# Antibody Fv design against a Streptosporangiaceae ester cyclase

Target ester cyclase: MSDLWAVKRQLADALNEHNLEAVLEVFSPDAVLVSPFGVAEGHEQIGWMYEQVFRSFPDFQLIVWYEATACDAPMMVEWTATGTHLGPILLPDGREMEATNRPVTFRGTCASFVEDGKIKTHREYFDQLELYTQLGLGLAEVAS

Starting Fv, with heavy (HC) and light (LC) chains each numbered sequentially: VH: QVQLTESGPGLVAPSQSLSITCTVSGFKLSLSSIHWVRQPPGKGLEWLVVIFLADQTVYNSALKSRLSISKDNSKSQVFLKMNSLQTDDTAMYYCARGIRLSYWGQGTTLTVSS VL: DIELTQSPATLSVTPGDSVSLSCRASQSINSPLHWYQQKSHESPRLLIKYANQLESGIPSRFSGSGSGTDFTLSINSVETEDFGMYFCQQSFSLPYTFGGGTKLEIK

Folding the sequences together gives this model.
């Protein structure tokens, strides 16, 4: 068992406790997190991003499949997230959508680079359409 | 350290209303979810309700017409109210903290009897 | 609502035996399935979270397995302090629900 994988398990545990301090301890102070929601640099921005997740989904849970890949440089895992849309959510176009009370289940992958026992770069990939259709949103053609 | 303590009236007549209080310490109520769970004598656990950080609430489907939950963050207290009590509402009532119910109070007994 | 069915209702064993307790969900719930122990006159205690993750401070003779609809709590070499009630609980979707429980008793 690699000490590198312990960092990923610590992150998942902290997220499932909604313990923001424990989440940030897994990231280096200058870490960069990239996701479909945007780019967060450093603990202040990373903390704000996770606070939005907990705000929108107060029952947010992350289920990680650590054995989905053998890749450890970067460390890559698959995950499933579950929650209920009980608080406001910030949409990609800048609008804030009120709680719909709808349950969501969506899947993704992430890649993490670890340096000195902390995550230095963390990249999240997931299908935003999978998330938003469960909230009652869909695709619309863009008018010219 | 996390502590939860339930308190209530103990004995109540049928058709009356109940109010049970969960008093917490060792964490900020404004940052945690609190659940209520009951257990009739000799029976299993029944989940009743949750209140989240921003006062969002979700109730047991079968009981939601009779239940309400509220909290006072400054007093570190959560309140469960149940109307139209019946004898089969006799149970131990617990409050519990967290997404996975990691911390439980000792419970308070409610007996509904005439 | 997601119903959880536990079996058997009662399991009589001798200390040192190894046992398995079953919990079945009425629909697929991935892995947010948790196991609790309740000893006589005590509050429930979390043993296993997310089907197979041991809670801090819980002896390693306890383990969990399963996903989807069928879940198992296993106790390898039961000790006298393990007798009591065992409940499963799902947090996959609100409202949360508990199973009816399995009583583990001395034979």
């Amino acid at each position: 068992m690699s000490d590198l994988w312990a960092v990923k398990r610590q992150l998942a545990d902290a997220l499932n406790e909604h313990n923001l301090e424990a989440v940030l301890e897994v990231f280096s102070p200058d870490a960069v997190l990239v996701s479909p929601f945007g780019v967060a640099e450093g603990h202040e921005q990373i903390g704000w991003m996770y606070e939005q997740v907990f705000r929108s989904f107060p029952d947010f849970q992350l289920i990680v499949w650590y054995e989905a890949t053998a890749c450890d440089a970067p460390m890559m895992v698959e995950w499933t997230a579950t929650g209920t849309h009980l608080g406001p959510i910030l949409l990609p176009d800048g609008r804030e959508m009120e709680a719909t009370n709808r349950p969501v289940t969506f899947r993704g992958t992430c890649a993490s680079f670890v340096e000195d026992g902390k995550i230095k770069t963390h990249r999240e990939y997931f299908d935003q359409l999978e998330l938003y259709t469960q909230l009652g949103l869909g695709l619309a053609e863009v008018a010219s | 350290q996390v502590q939860l303590t339930e308190s209530g009236p103990g004995l109540v007549a049928p058709s009356q209303s109940l109010s049970i209080t969960c008093t917490v310490s060792g964490f900020k109520l404004s940052l945690s979810s609190i659940h209520w769970v009951r257990q009739p004598p000799g029976k299993g656990l029944e989940w009743l309700v949750v209140i989240f950080l921003a006062d969002q609430t979700v109730y047991n489907s079968a009981l939601k017409s009779r239940l309400s939950i509220s909290k006072d963050n400054s007093k570190s207290q959560v309140f469960l109210k149940m109307n139209s009590l019946q004898t089969d509402d006799t149970a131990m009532y617990y409050c519990a903290r967290g997404i996975r119910l990691s911390y439980w109070g000792q419970g308070t007994t409610l007996t509904v009897s005439s | 609502d997601i119903e959880l069915t536990q079996s058997p209702a009662t399991l009589s064993v001798t200390p040192g035996d190894s046992v398995s307790l079953s919990c079945r969900a009425s629909q697929s719930i991935n892995s947010p399935l948790h196991w609790y122990q309740q000893k006589s006159h005590e509050s429930p205690r979390l043993l296993i979270k997310y089907a197979n993750q041991l809670e801090s401070g819980i002896p390693s003779r306890f383990s969990g397995s399963g996903s989807g609809t069928d879940f198992t709590l296993s106790i390898n070499s039961v000790e006298t302090e393990d007798f009591g009630m065992y409940f499963c609980q799902q947090s996959f979707s609100l409202p949360y629900t508990f199973g009816g429980g399995t009583k583990l008793e001395i034979k």

All structures and effects on binding were computed, and none was tested experimentally.

## HC CDR2 and the LC loops

In trial 1, HC phenylalanine 52 to tyrosine gave a variant predicted to bind less strongly than the starting design, which remained the baseline. Both rings lay against target Pro58, Asp59 and Leu86, so the hydroxyl added no contact. Elsewhere, HC Arg100 lost its hydrogen bond to the backbone of target Asn16, which may explain the decline.

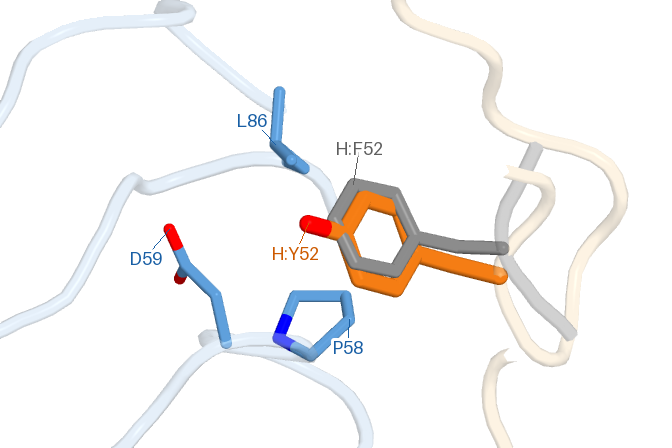
HC phenylalanine 52 (gray) to tyrosine (orange), with target Pro58, Asp59 and Leu86 in blue. Dashes in these pictures mark polar contacts in a single prediction; the text counts only contacts that most of the models share.

Trial 2 combined LC serine 91 to asparagine with LC leucine 94 to tyrosine, and the predicted effect on affinity was beneficial. LC Asn91 kept both of serine's hydrogen bonds to target Gln61. LC Leu94 had only grazed target Asp59, Thr84 and Leu86, whereas tyrosine, longer and tipped with a hydroxyl, hydrogen-bonded to Asp59. That bond plausibly helped, though both substitutions could have contributed. LC Pro32 lost its packing against target Ile63. Both substitutions entered the baseline.

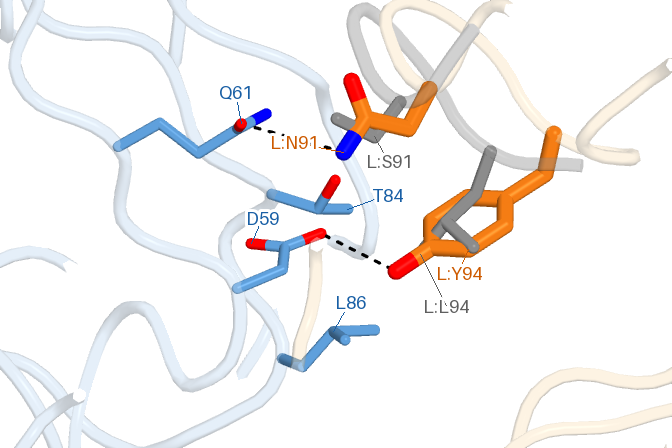
LC leucine 94 to tyrosine and serine 91 to asparagine, with target Asp59, Gln61, Thr84 and Leu86.

Following HC glutamine 56 to tryptophan and LC tyrosine 50 to serine in trial 3, modeled binding was severely impaired. HC Gln56 had rested on target Leu86, while LC Tyr50 had covered target Asn16, Gln61 and Ile63 and hydrogen-bonded to Gln61. The variant could not be placed reliably. Serine was probably too small to replace the ring, but the bulky tryptophan may also have interfered.

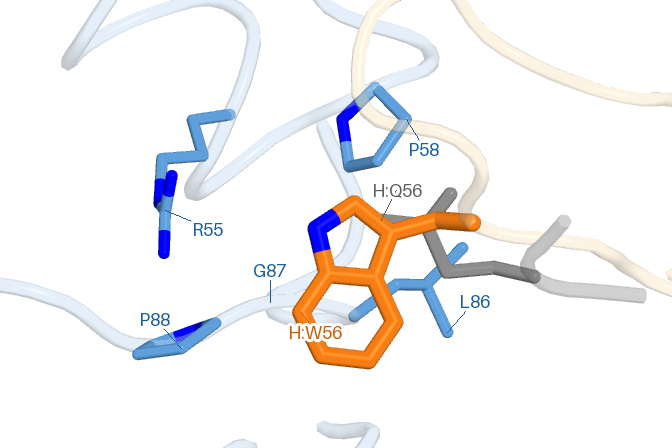
HC glutamine 56 to tryptophan, with target Arg55, Pro58 and Leu86.

In trial 4, LC tyrosine 96 to isoleucine was predicted to make binding much weaker than the baseline's. Tyrosine had only brushed target Asp59, and isoleucine made no consistent contact. So small a change in contacts did not explain the loss.

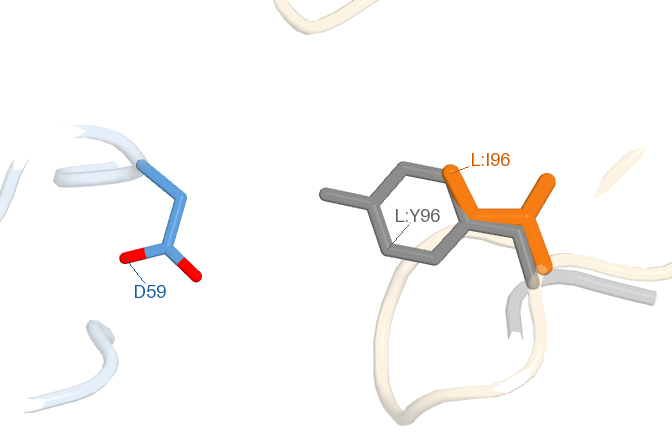
LC tyrosine 96 to isoleucine, with target Asp59.

Trial 5 paired HC phenylalanine 52 to methionine with HC valine 58 to glutamate, and the expected effect on affinity was strongly detrimental. Both original residues had packed against target Leu86, and no dependable binding mode emerged for the variant. Losing a flat ring or placing a charge beside the leucine could each have disrupted this nonpolar patch.

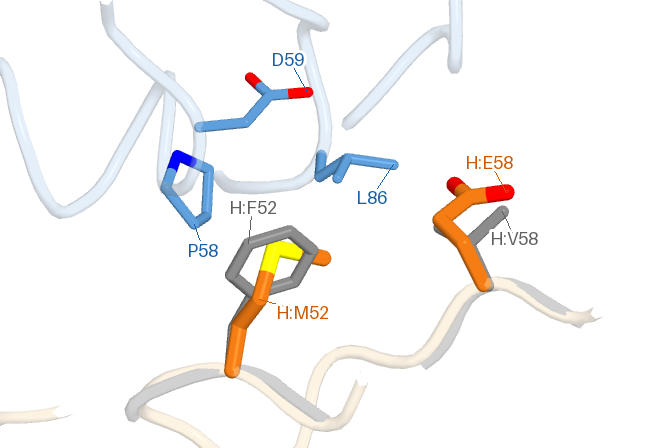
HC phenylalanine 52 to methionine and valine 58 to glutamate, overlaid on the baseline pose with target Pro58, Asp59 and Leu86.

## LC CDR1 and its partner loops

After HC arginine 97 to asparagine and LC asparagine 30 to arginine in trial 6, computed binding was greatly impaired. HC Arg97 had formed a salt bridge with target Glu17, while LC Asn30 had scarcely reached target Thr105. The variant's placement was uncertain. Neutral asparagine could not replace the salt bridge, a possible cause that was not separated from the LC substitution.

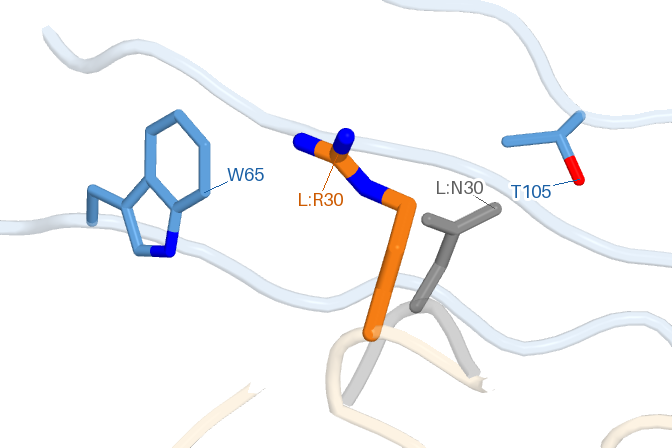
LC asparagine 30 to arginine, overlaid on the baseline pose with target Trp65 and Thr105.

In trial 7, the LC proline 32 to phenylalanine variant was predicted to bind more strongly than the baseline. Proline had skimmed target Gln61 and Thr82, whereas the larger ring packed across both and Ile63. LC Phe92 also gained packing against target Thr82. Better coverage of these strands apparently outweighed a lost salt bridge between LC Lys49 and target Asp13, and LC Phe32 joined the baseline.

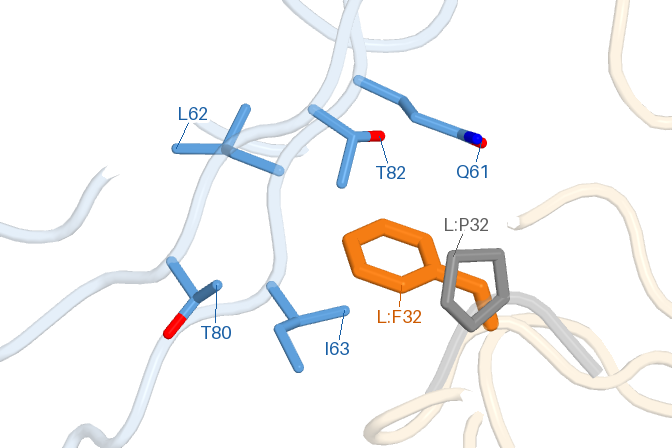
LC proline 32 to phenylalanine, with target Gln61, Ile63 and Thr82.

Trial 8 changed HC isoleucine 99 to glutamine and LC phenylalanine 92 to lysine, with a highly detrimental effect on predicted affinity. The isoleucine had lain against target Asp59 and Gln61, and the phenylalanine against target Thr82. No reliable complex emerged. Those target residues, although polar, offered carbon surfaces that may have suited nonpolar partners better.

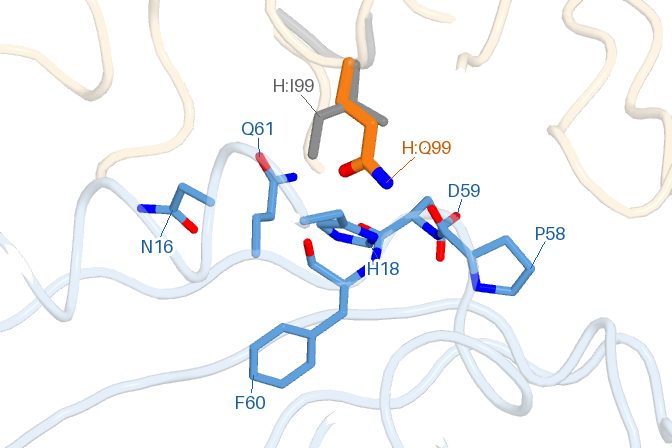
HC isoleucine 99 to glutamine, overlaid on the baseline pose with target Asn16, His18, Asp59 and Gln61.

Following HC phenylalanine 52 to valine and LC asparagine 30 to serine in trial 9, the complex showed much poorer modeled binding. Neither new residue kept a steady contact, the binder shifted, and LC Ser31 lost its packing against target Ile63. LC Asn30 had only grazed target Thr80 and Thr105, so removal of the HC ring from target Pro58, Asp59 and Leu86 seemed the likelier cause.

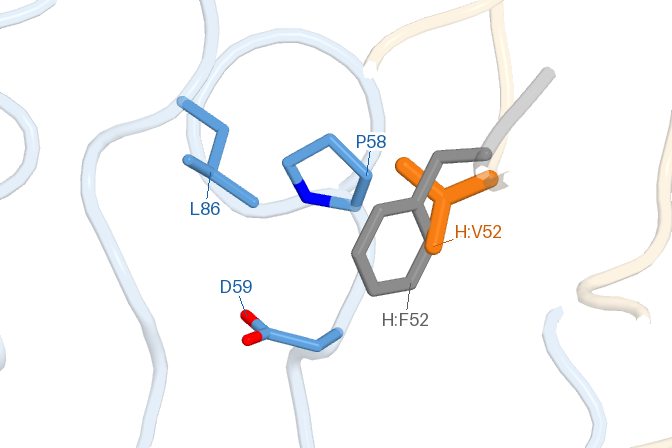
HC phenylalanine 52 to valine, with target Pro58, Asp59 and Leu86.

Trial 10 returned LC phenylalanine 32 to proline and LC asparagine 91 to serine, and the variant was expected to bind far less strongly than the baseline. Proline made only glancing contact with target Gln61 and Ile63, and LC Phe92 lost its packing against target Thr82, consistent with trial 7. Serine kept both hydrogen bonds to target Gln61, so the contacts did not explain any additional cost at LC position 91.

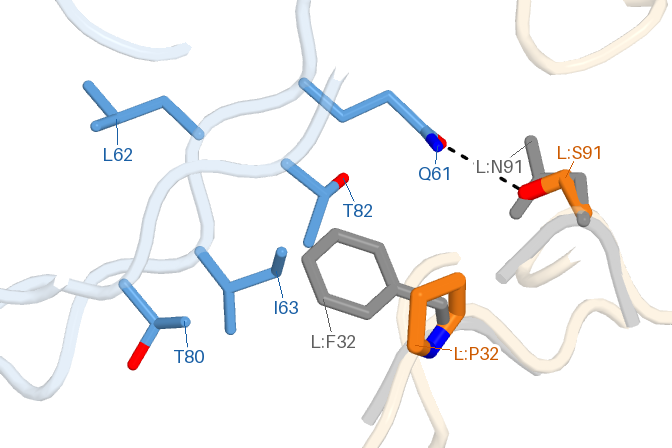
LC phenylalanine 32 to proline and asparagine 91 to serine, with target Gln61, Ile63 and Thr82.

For HC phenylalanine 52 to lysine with LC phenylalanine 32 to tyrosine, in trial 11, the computed effect on affinity was severely detrimental. The original rings had covered the target patches around Leu86 and Ile63, respectively, and the variant had no trustworthy pose. Lysine's charge probably suited the first patch poorly, so whether LC Tyr32 alone would be tolerated stayed unknown.

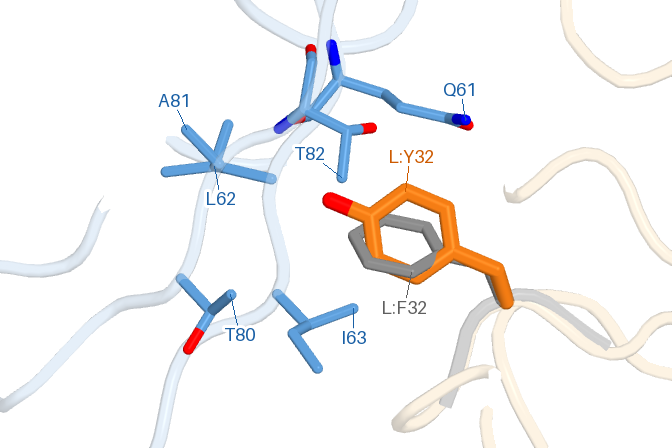
LC phenylalanine 32 to tyrosine, overlaid on the baseline pose with target Gln61, Ile63 and Thr82.

After HC isoleucine 99 to serine and LC phenylalanine 32 to asparagine in trial 12, predicted binding was impaired. HC Ser99 hardly reached target Asp59 and Gln61, where isoleucine had packed. LC Asn32 exchanged the ring's broad contact for a hydrogen bond to target Thr82, which apparently did not repay the packing lost at the two sites.

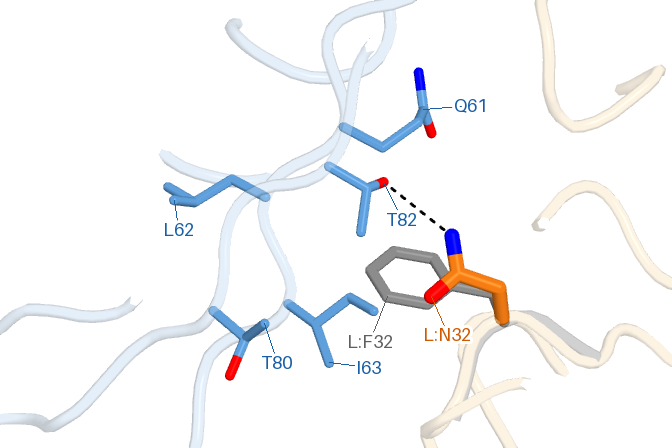
LC phenylalanine 32 to asparagine, with target Gln61, Ile63 and Thr82.

## The HC CDR2 edge and the target helix

In trial 13, the HC alanine 54 to serine variant was predicted to bind much less strongly than the baseline. Neither residue consistently touched the target, yet the binder moved, and packing was lost between HC Val58 and target Leu86 and between HC Ile99 and target Asp59. The effect was presumably indirect, perhaps through loop shape.

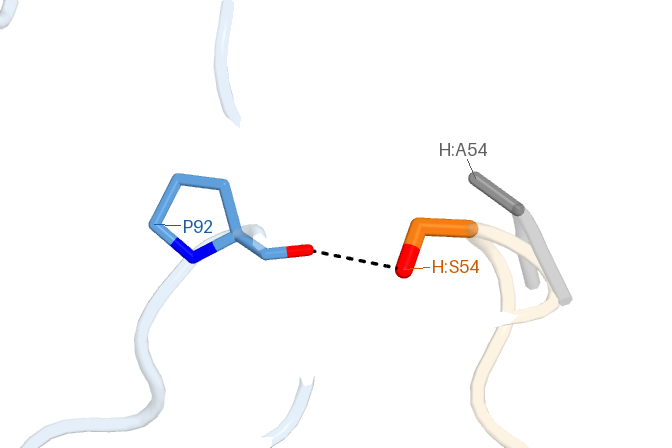
HC alanine 54 to serine, with the baseline binder overlaid on the variant's pose and target Pro92 drawn.

Trial 14 combined HC arginine 100 to tyrosine with LC tyrosine 50 to valine, and the expected effect on affinity was strongly detrimental. HC Arg100 had held the target helix through a salt bridge to Glu17 and a hydrogen bond to the Asn16 backbone, while LC Tyr50 had spanned target Asn16, Gln61 and Ile63. The variant could not be positioned with confidence. Loss of the charge, the ring or both may have been responsible.

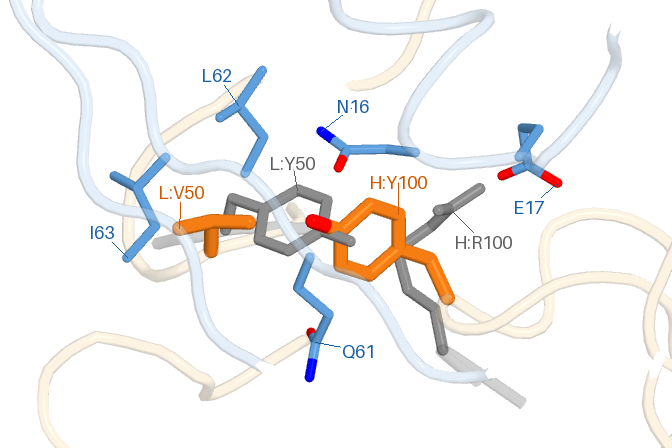
LC tyrosine 50 to valine and HC arginine 100 to tyrosine, with target Asn16, Glu17, Gln61 and Ile63.

## The whole interface

The best design came from trial 7 and was predicted to bind far better than the start, with a confidently modeled interface. It carried three LC substitutions: proline 32 to phenylalanine, serine 91 to asparagine and leucine 94 to tyrosine.

Final sequence: VH: QVQLTESGPGLVAPSQSLSITCTVSGFKLSLSSIHWVRQPPGKGLEWLVVIFLADQTVYNSALKSRLSISKDNSKSQVFLKMNSLQTDDTAMYYCARGIRLSYWGQGTTLTVSS VL: DIELTQSPATLSVTPGDSVSLSCRASQSINSFLHWYQQKSHESPRLLIKYANQLESGIPSRFSGSGSGTDFTLSINSVETEDFGMYFCQQNFSYPYTFGGGTKLEIK

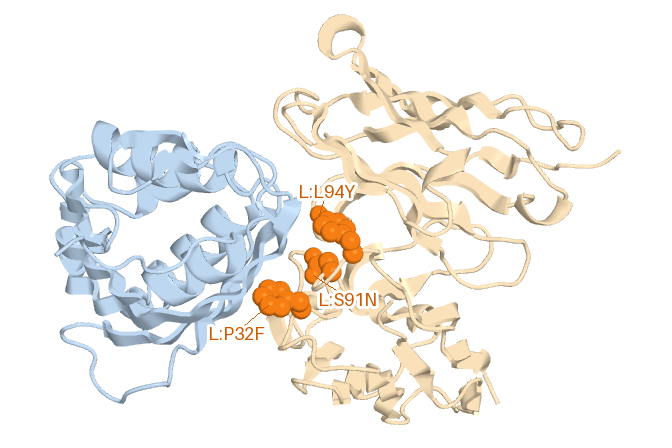
The final complex, with the target pale blue, the binder pale orange and the substituted side chains as orange spheres.

The predictions favored aromatic coverage of the target strands at Gln61, Ile63 and Thr82, supplied by LC Phe32, Tyr50 and Phe92. They also favored nonpolar packing from HC Phe52 and Val58 around target Leu86, and from HC Ile99 against target Asp59 and Gln61. The preferred polar partners were LC Asn91 for target Gln61, LC Tyr94 for target Asp59, and positively charged HC Arg100 for target Asn16 and Glu17. Many of these preferences rested on paired substitutions.

The predictions argued against making the packing residues smaller, polar or charged, and even against adding a hydroxyl to HC Phe52. They also favored leaving HC Ala54 and LC Tyr96 alone, although both made little or no contact with the target.